User: Which surface of this Streptomyces acyl carrier protein does the antibody Fv cover?
Target: MTTATNAERRTQIKGIICDILEIEPSDMTGTSRFKEDHEADSMGAIEILSTLERTYGIDLDQSVLPRLVHLDAVVAVVDQAVADK
Starting binder: VH: QVQLKESGPGLVAPSQSLSITCTVSGFSLTNYAVHWVRQPPGKGLEWLGVIWKRGSTSYNSALMSRLSINRDNSKSQVFLKLNSLQTDDTAIYYCARDKPKGPHRFDYWGQGTLVTVSA VL: DIQMTQSPASLSASVGETVTITCRASENIYNDLAWYQHKQGKSPQLLVYNANNLAEGVPSRFSGSGSGTQFSLKINSLQPEDFGSYYCQHIYDRPLTFGGGTKLEIK

The predicted pose of the binder on its target:
């Protein structure tokens, strides 16, 4: 398990999200919205949550799902969860 | 061309473990999620869990203490394991493919396999 | 867990009639709802996804509507092959709960 800087973690998270949602990385910004801008649905957010839990060894309460609306929001959720471990 | 087929034990005793294999063809498990759903006799459908294309899993919280889903991508197989069986685990068990892009939906289902839990 | 309340639990109708099946979610699920047809001895088949999109190959006599917590499946001009069970399912949150089902029987 590698320790990553915040910038490295954000890059990893972006790669994971783009793979799950099948988005070209150059099309995703920190604030482009998964549902409205990239055709995602709620099941996409469920997969993202599950994958990030496994990748970073963290627990993410399902109540965070409505917050997983763009990259920056996901990064904030993961950063907080990593800090709380 | 896309096919899913469940294979299970038929009859299992209470307190034992259930193992069911979903064998898929016409697609790669690394590109699609596979869900498990069951239907007890005379009752409705119950979602059990999913293995996502990247290998992580999500489970129905009512069953997650007894349930695990794994896969072998090289054999095109997904495995369901359910421990500490009770008679109300009797059901037809289905696996279903989840379309990966756009609105998710269970577009292909296996034919189902009946598992009876009886002493 | 999000509960999906389907009504009616059973329904008798004649060929040629129009029927409506309803599904209520215990909380807002936006448009994250699917409808399935399940005939005895067969696997379930997708009818509607995203609340109102017909799945490929589904006859246009089927239609889905609704959003938020209230949803309907309407079947116009029932055909003999339409008798069976119908389930709604949300895909908003874990678990991906199905409704209790509606058995549609020939009168």

Model: It covers a mostly helical patch, where the target's hydrophobic Ile20, Met43 and Ile46 lie among acidic Asp19, Glu22, Asp41 and Glu47. All structures and outcomes here are computed predictions, not assay results. Binder residues are marked HC for heavy chain or LC for light chain, and are numbered sequentially along each.

User: Does HC Ser56 to Val strengthen the hold on the target?

Model: Yes, predicted binding strengthens greatly. In CDR-H2, serine hydrogen-bonds to target Ser50 and Thr51 and rests against target Arg54. Valine gives up those bonds but packs against all three, suggesting that a snug fit matters more here than a hydroxyl. Target Ser50 also trades a hydrogen bond with HC Thr57 for one with LC Arg94. This becomes the running best.

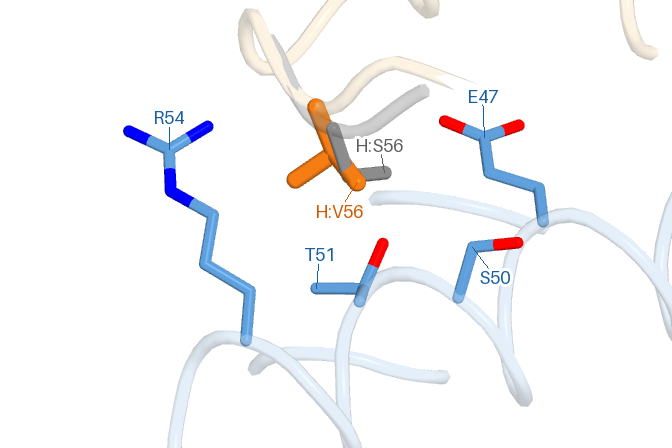
HC Ser56 to Val, with the old side chain gray, the new one orange, and target Glu47, Ser50, Thr51 and Arg54 blue. Here and below, any dashes link polar atoms that lie close in one sampled model; the text counts only contacts that most of the models share.

User: Does pairing HC Trp52 to Leu with LC Ile91 to Val leave less affinity than the running best has?

Model: Yes, far less is predicted. The CDR-H2 tryptophan covers target Met43, Ile46 and Glu47, and the CDR-L3 isoleucine also meets Met43. Shrinking both may leave the methionine poorly enclosed, but the variant cannot be placed reliably, and this trial cannot separate the swaps. Neither is kept.

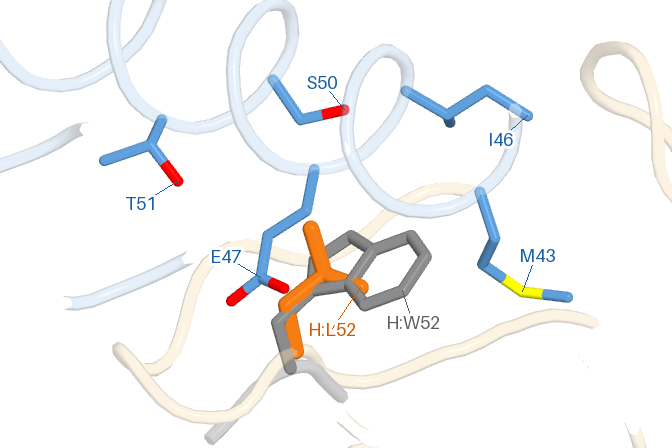
HC Trp52 to Leu, overlaid on the earlier pose beside target Met43, Ile46 and Glu47.

User: Is binding lost with HC Gly102 to Ala?

Model: Yes, modelled binding declines. This CDR-H3 glycine has no consistent contact, and alanine only grazes target Glu39 and Asp41. HC Asp98 gains contact with target Met43, but HC Lys101 loses its hydrogen bond and packing with target Glu22, perhaps because the loop adjusts to the methyl group. The running best stands.

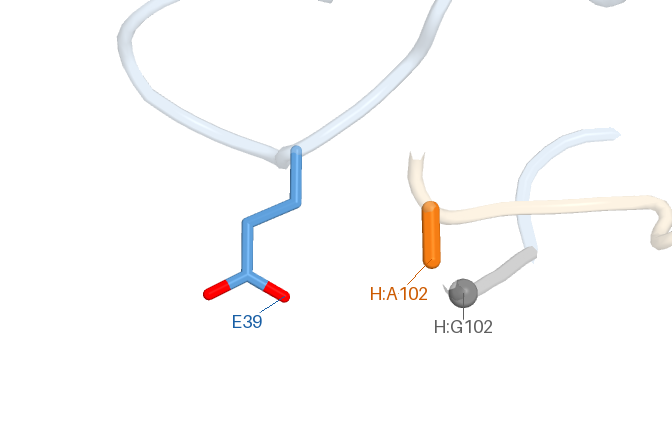
HC Gly102 to Ala near target Glu39.

User: Will the target be bound less tightly after HC Pro100 to Ile and HC Arg105 to Val?

Model: Yes, much less tightly in the prediction. In CDR-H3, proline brushes target Ile20 and Glu22, while arginine forms a salt bridge with target Asp41. No dependable pose emerges for the variant. Losing the charge, proline's stiffness or both could be responsible, and the pair is dropped.

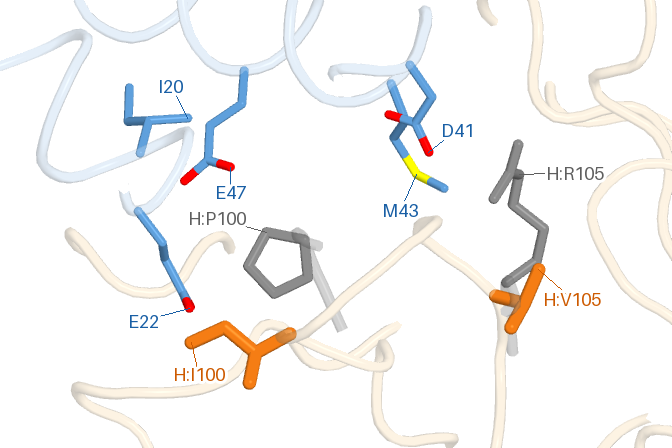
HC Pro100 to Ile and HC Arg105 to Val, with target Ile20, Glu22, Asp41 and Met43.

User: Does HC Gly102 to Ala together with LC Asp93 to Val strengthen binding?

Model: Yes, the computed gain is large. In CDR-L3, aspartate packs against target Gln62, whereas valine also reaches target Leu65. The alanine just skims target Asp41. Since alanine alone is unfavorable, the gain points to valine, plausibly because it suits a neighboring leucine better than a carboxylate does. Both swaps join the running best.

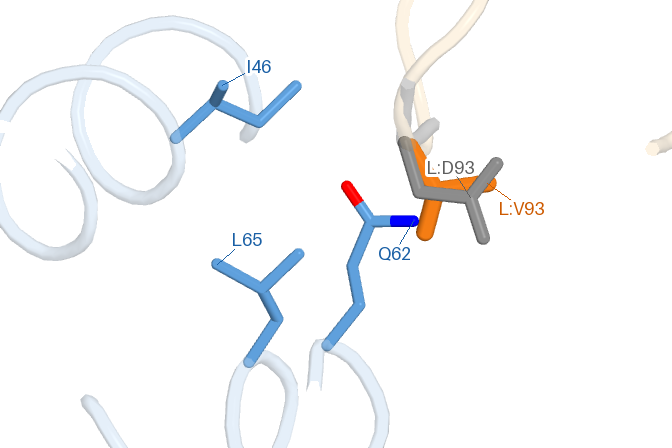
LC Asp93 to Val beside target Ile46, Gln62 and Leu65.

User: Does the HC Trp52 to Lys variant retain less affinity?

Model: Yes, it is expected to retain far less. Tryptophan's broad ring lies across target Met43, Ile46 and Glu47, while the lysine variant has no trustworthy placement. A positive charge might complement the glutamate, but a thin, flexible chain probably cannot replace that packing. Tryptophan stays.

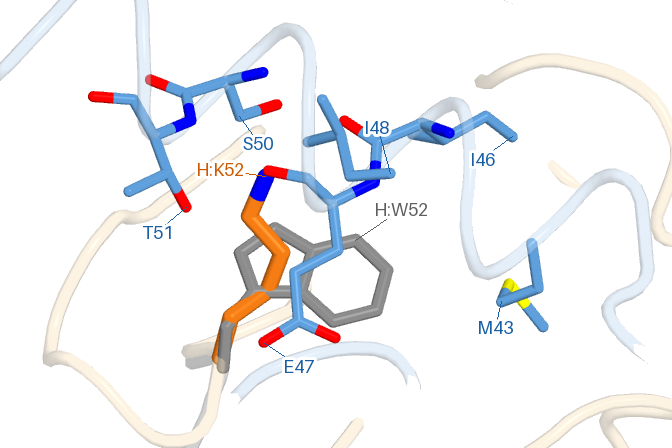
HC Trp52 to Lys, superimposed on the earlier pose with target Met43, Ile46 and Glu47.

User: Is binding lost with HC Gly55 to Asn plus LC Ile91 to Arg?

Model: Yes, predicted binding falls sharply. The CDR-H2 glycine lightly touches target Arg54, and the isoleucine sits against target Met43. The new pose is too uncertain to read. Arginine may bury a charge beside the methionine, or asparagine may strain the loop, but neither is isolated. Both are discarded.

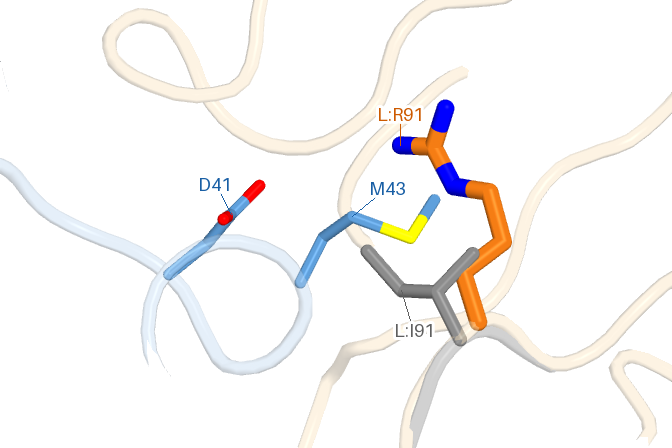
LC Ile91 to Arg, overlaid on the earlier pose near target Asp41 and Met43.

User: Will the target be held less tightly after HC Lys99 to Tyr?

Model: No, about equally tightly, as modelled. This CDR-H3 lysine hardly reaches target Glu22, whereas tyrosine hydrogen-bonds to it and packs against it. The added contacts do not explain the flat result, and the running best keeps lysine.

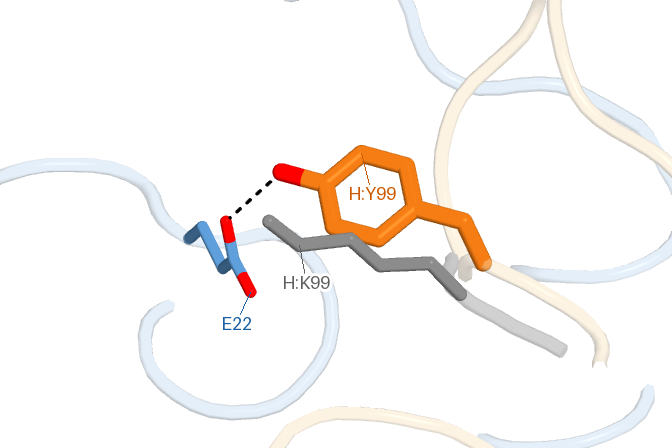
HC Lys99 to Tyr beside target Glu22.

User: Does HC Trp52 to Leu on its own strengthen the hold?

Model: No, predicted binding gets much weaker. Without the ring over target Met43, Ile46 and Glu47, the binder finds no convincing pose. Hydrophobic character alone seems insufficient, and this swap could account for the earlier loss alongside LC Ile91 to Val, though that does not show the valine is harmless. Tryptophan remains.

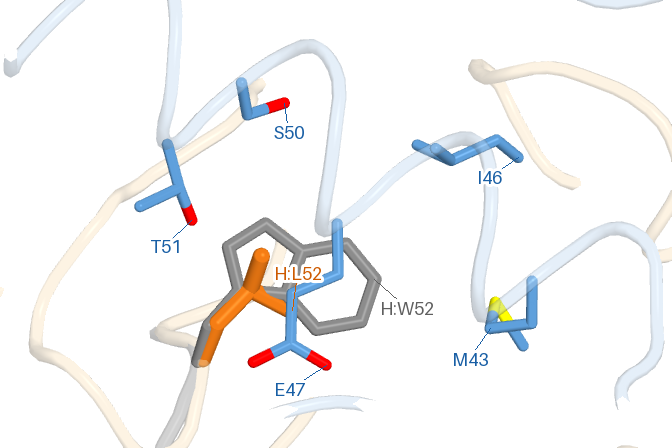
HC Trp52 to Leu, placed on the earlier pose with target Met43, Ile46 and Glu47.

User: Does a variant with HC Pro100 to Arg and LC Ile91 to Gln retain less affinity?

Model: Yes, computed affinity is far lower. Proline's contact with target Ile20 and isoleucine's with target Met43 vanish as the binder shifts. Arginine finds no regular partner, and glutamine only grazes target Ser26. HC His35 and HC Trp52 also leave the methionine. Either swap could drive the shift, and neither is carried forward.

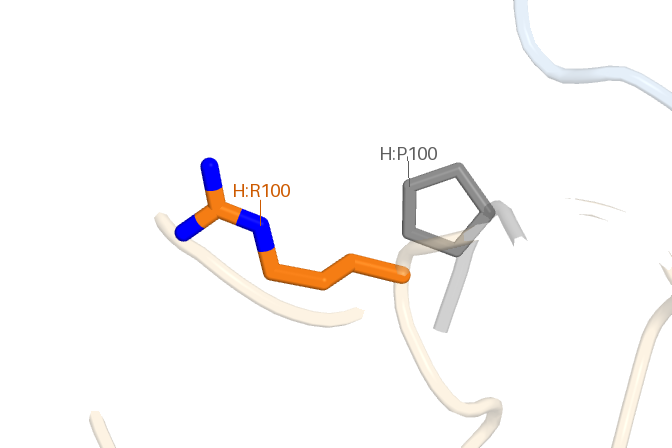
HC Pro100 to Arg, with the old binder overlaid on the new pose and no target residue close enough to draw.

User: Is binding lost with LC Tyr92 to Val?

Model: No, the prediction shows a gain. The CDR-L3 tyrosine loosely brushes target Ser42, Ile46, Leu65 and Pro66, while valine settles against Ser42. HC Ala102 now packs against target Ala40 and Asp41, and HC His104 gains a backbone hydrogen bond to that aspartate, although HC Arg105 loses its salt bridge there. The smaller side chain may let the loops seat better. This is the new running best.

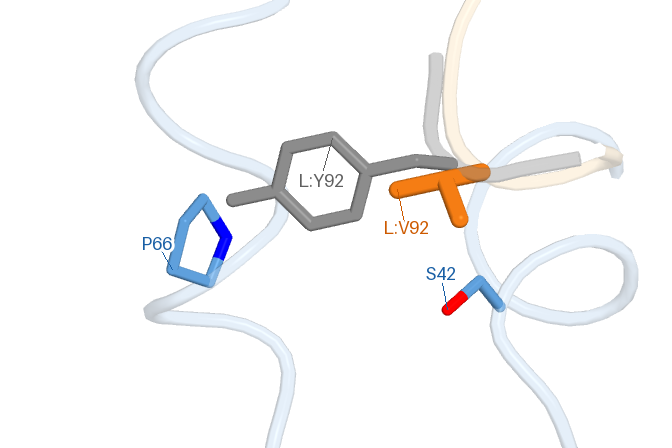
LC Tyr92 to Val near target Ser42 and Pro66.

User: Will the target be bound less tightly after HC Arg54 to Tyr?

Model: Yes, a looser hold is predicted. This CDR-H2 arginine forms a salt bridge with target Asp19 and leans on target Ile20. Tyrosine touches both, but offers the aspartate only a neutral hydrogen bond. HC Lys53 also loses its bridge to target Glu22. HC Arg105 regains its bridge to target Asp41, apparently too little to compensate. The swap is dropped.

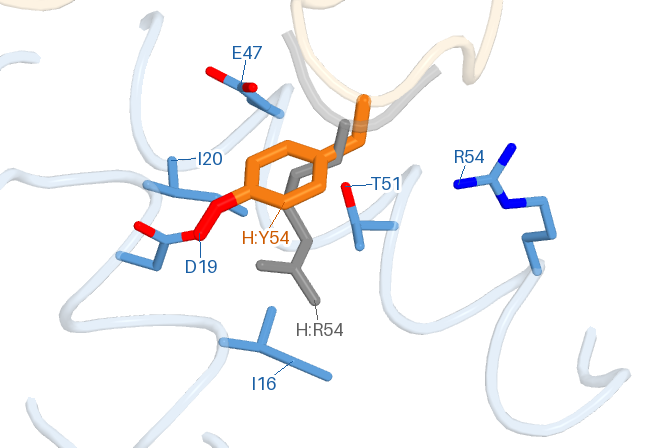
HC Arg54 to Tyr with target Ile16, Asp19 and Ile20.

User: Does combining HC Arg54 to Tyr with LC Arg94 to Tyr strengthen binding?

Model: No, modelled binding gets weaker. The HC tyrosine again replaces the salt bridge to target Asp19 with a hydrogen bond. In CDR-L3, the LC tyrosine keeps arginine's packing against target Ile46 and Gln62 and its backbone bond, but its side chain bonds to target Ser50 instead of Gln62. It does not rescue the HC swap, and its own effect is unclear. Both arginines stay.

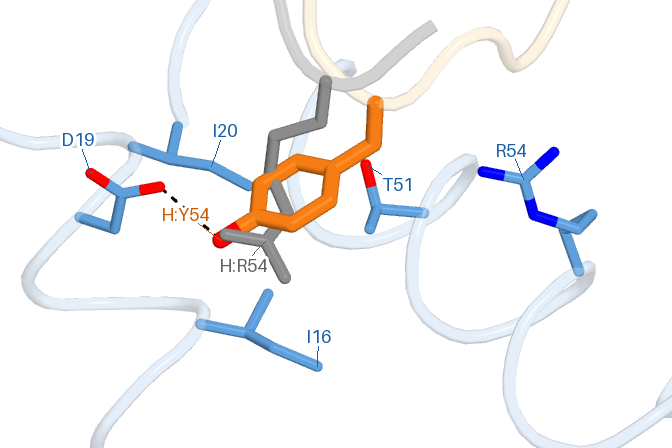
HC Arg54 to Tyr beside target Asp19, Ile20 and Thr51.

User: Does the HC Trp52 to His variant retain less affinity than the running best?

Model: Yes, far less by prediction. Histidine still meets target Glu47 but misses target Met43 and Ile46, both of which tryptophan covers. Its ring seems too small and polar to span this patch, so the running best is unchanged.

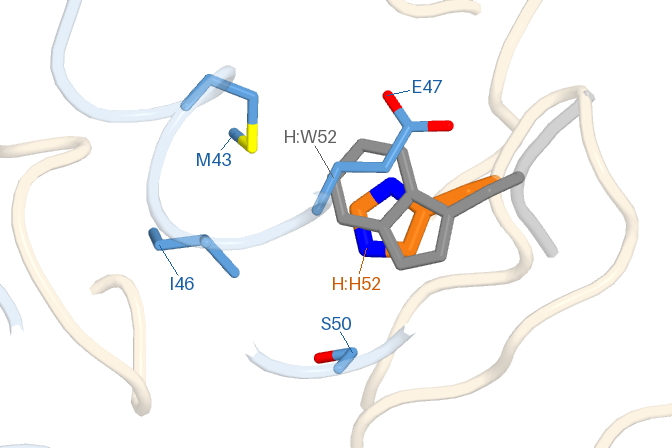
HC Trp52 to His with target Met43, Ile46, Glu47 and Ser50.

User: Is binding lost with LC Ile91 to Trp?

Model: Yes, computed binding declines steeply. Tryptophan still packs against target Met43, but the backbone-to-backbone hydrogen bond with it disappears, as does the contact between HC His35 and that methionine. The bulky ring probably crowds the pocket. Isoleucine stays.

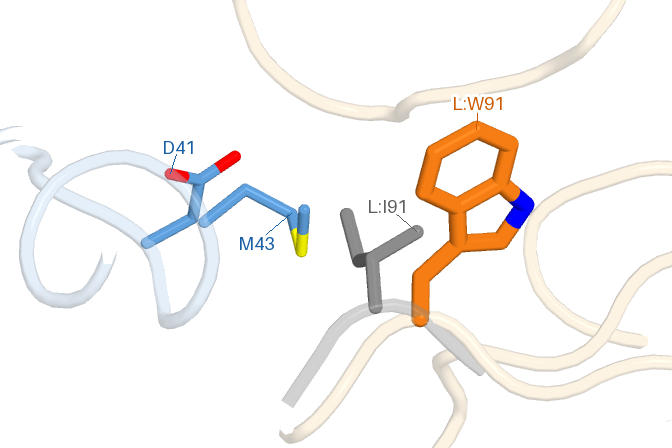
LC Ile91 to Trp near target Asp41 and Met43.

User: Will the target be held less tightly after LC Arg94 to Pro?

Model: Yes, less tightly in the model. Proline keeps the contact with target Ile46 and the backbone bond to target Gln62, but loses arginine's packing and side-chain bond with that glutamine. HC His104 also loses its backbone bond to target Asp41. Proline's short reach is a likely cause, and it is not kept.

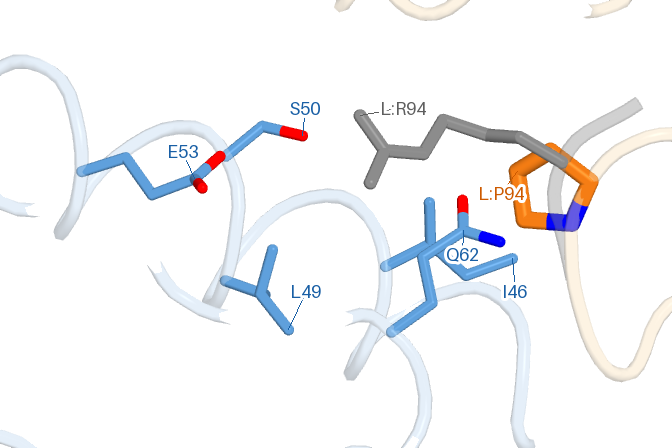
LC Arg94 to Pro with target Ile46, Ser50 and Gln62.

User: Which design comes out best overall?

Model: The one carrying HC Ser56 to Val, HC Gly102 to Ala, LC Tyr92 to Val and LC Asp93 to Val. It is predicted to bind far better than the start, with a confidently modelled interface.
Final binder: VH: QVQLKESGPGLVAPSQSLSITCTVSGFSLTNYAVHWVRQPPGKGLEWLGVIWKRGVTSYNSALMSRLSINRDNSKSQVFLKLNSLQTDDTAIYYCARDKPKAPHRFDYWGQGTLVTVSA VL: DIQMTQSPASLSASVGETVTITCRASENIYNDLAWYQHKQGKSPQLLVYNANNLAEGVPSRFSGSGSGTQFSLKINSLQPEDFGSYYCQHIVVRPLTFGGGTKLEIK

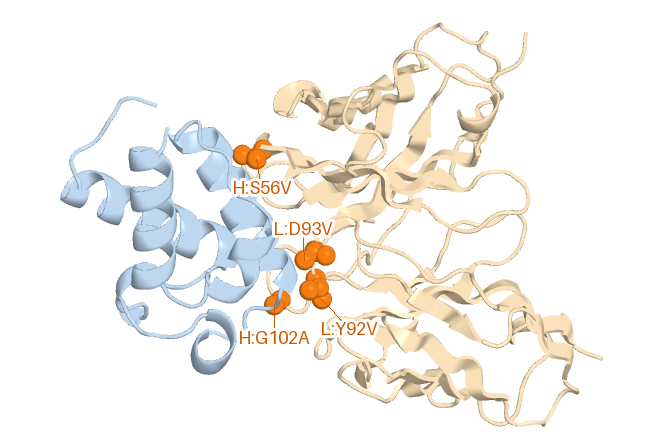
The whole final complex, with the target pale blue, the binder pale orange and side chains that differ from the start as orange spheres.

User: What does this target want from a binder?

Model: The predictions favor a closely fitted pocket around target Met43, lined by HC His35, HC Trp52, HC His104, LC Ile91 and LC Leu96. HC position 52 appears to need tryptophan's broad ring, as leucine, lysine and histidine each fare far worse. Isoleucine suits LC position 91, where tryptophan is costly on its own and valine, arginine and glutamine appear only in losing pairs.

Around that pocket, they favor compact nonpolar side chains: HC Val56 against target Ser50, Thr51 and Arg54, LC Val92 against target Ser42, and LC Val93 against target Leu65. HC Ala102 is carried along without evidence of a benefit by itself.

They also favor positive HC Lys53 and HC Arg54 facing target Glu22 and Asp19, and a long hydrogen-bond donor, LC Arg94, at target Gln62. Keeping HC Pro100 is prudent, though it is only ever replaced in pairs. The changes to avoid, as modelled, are those that hollow out or crowd the methionine pocket, or strip positive charge from beside target Asp19.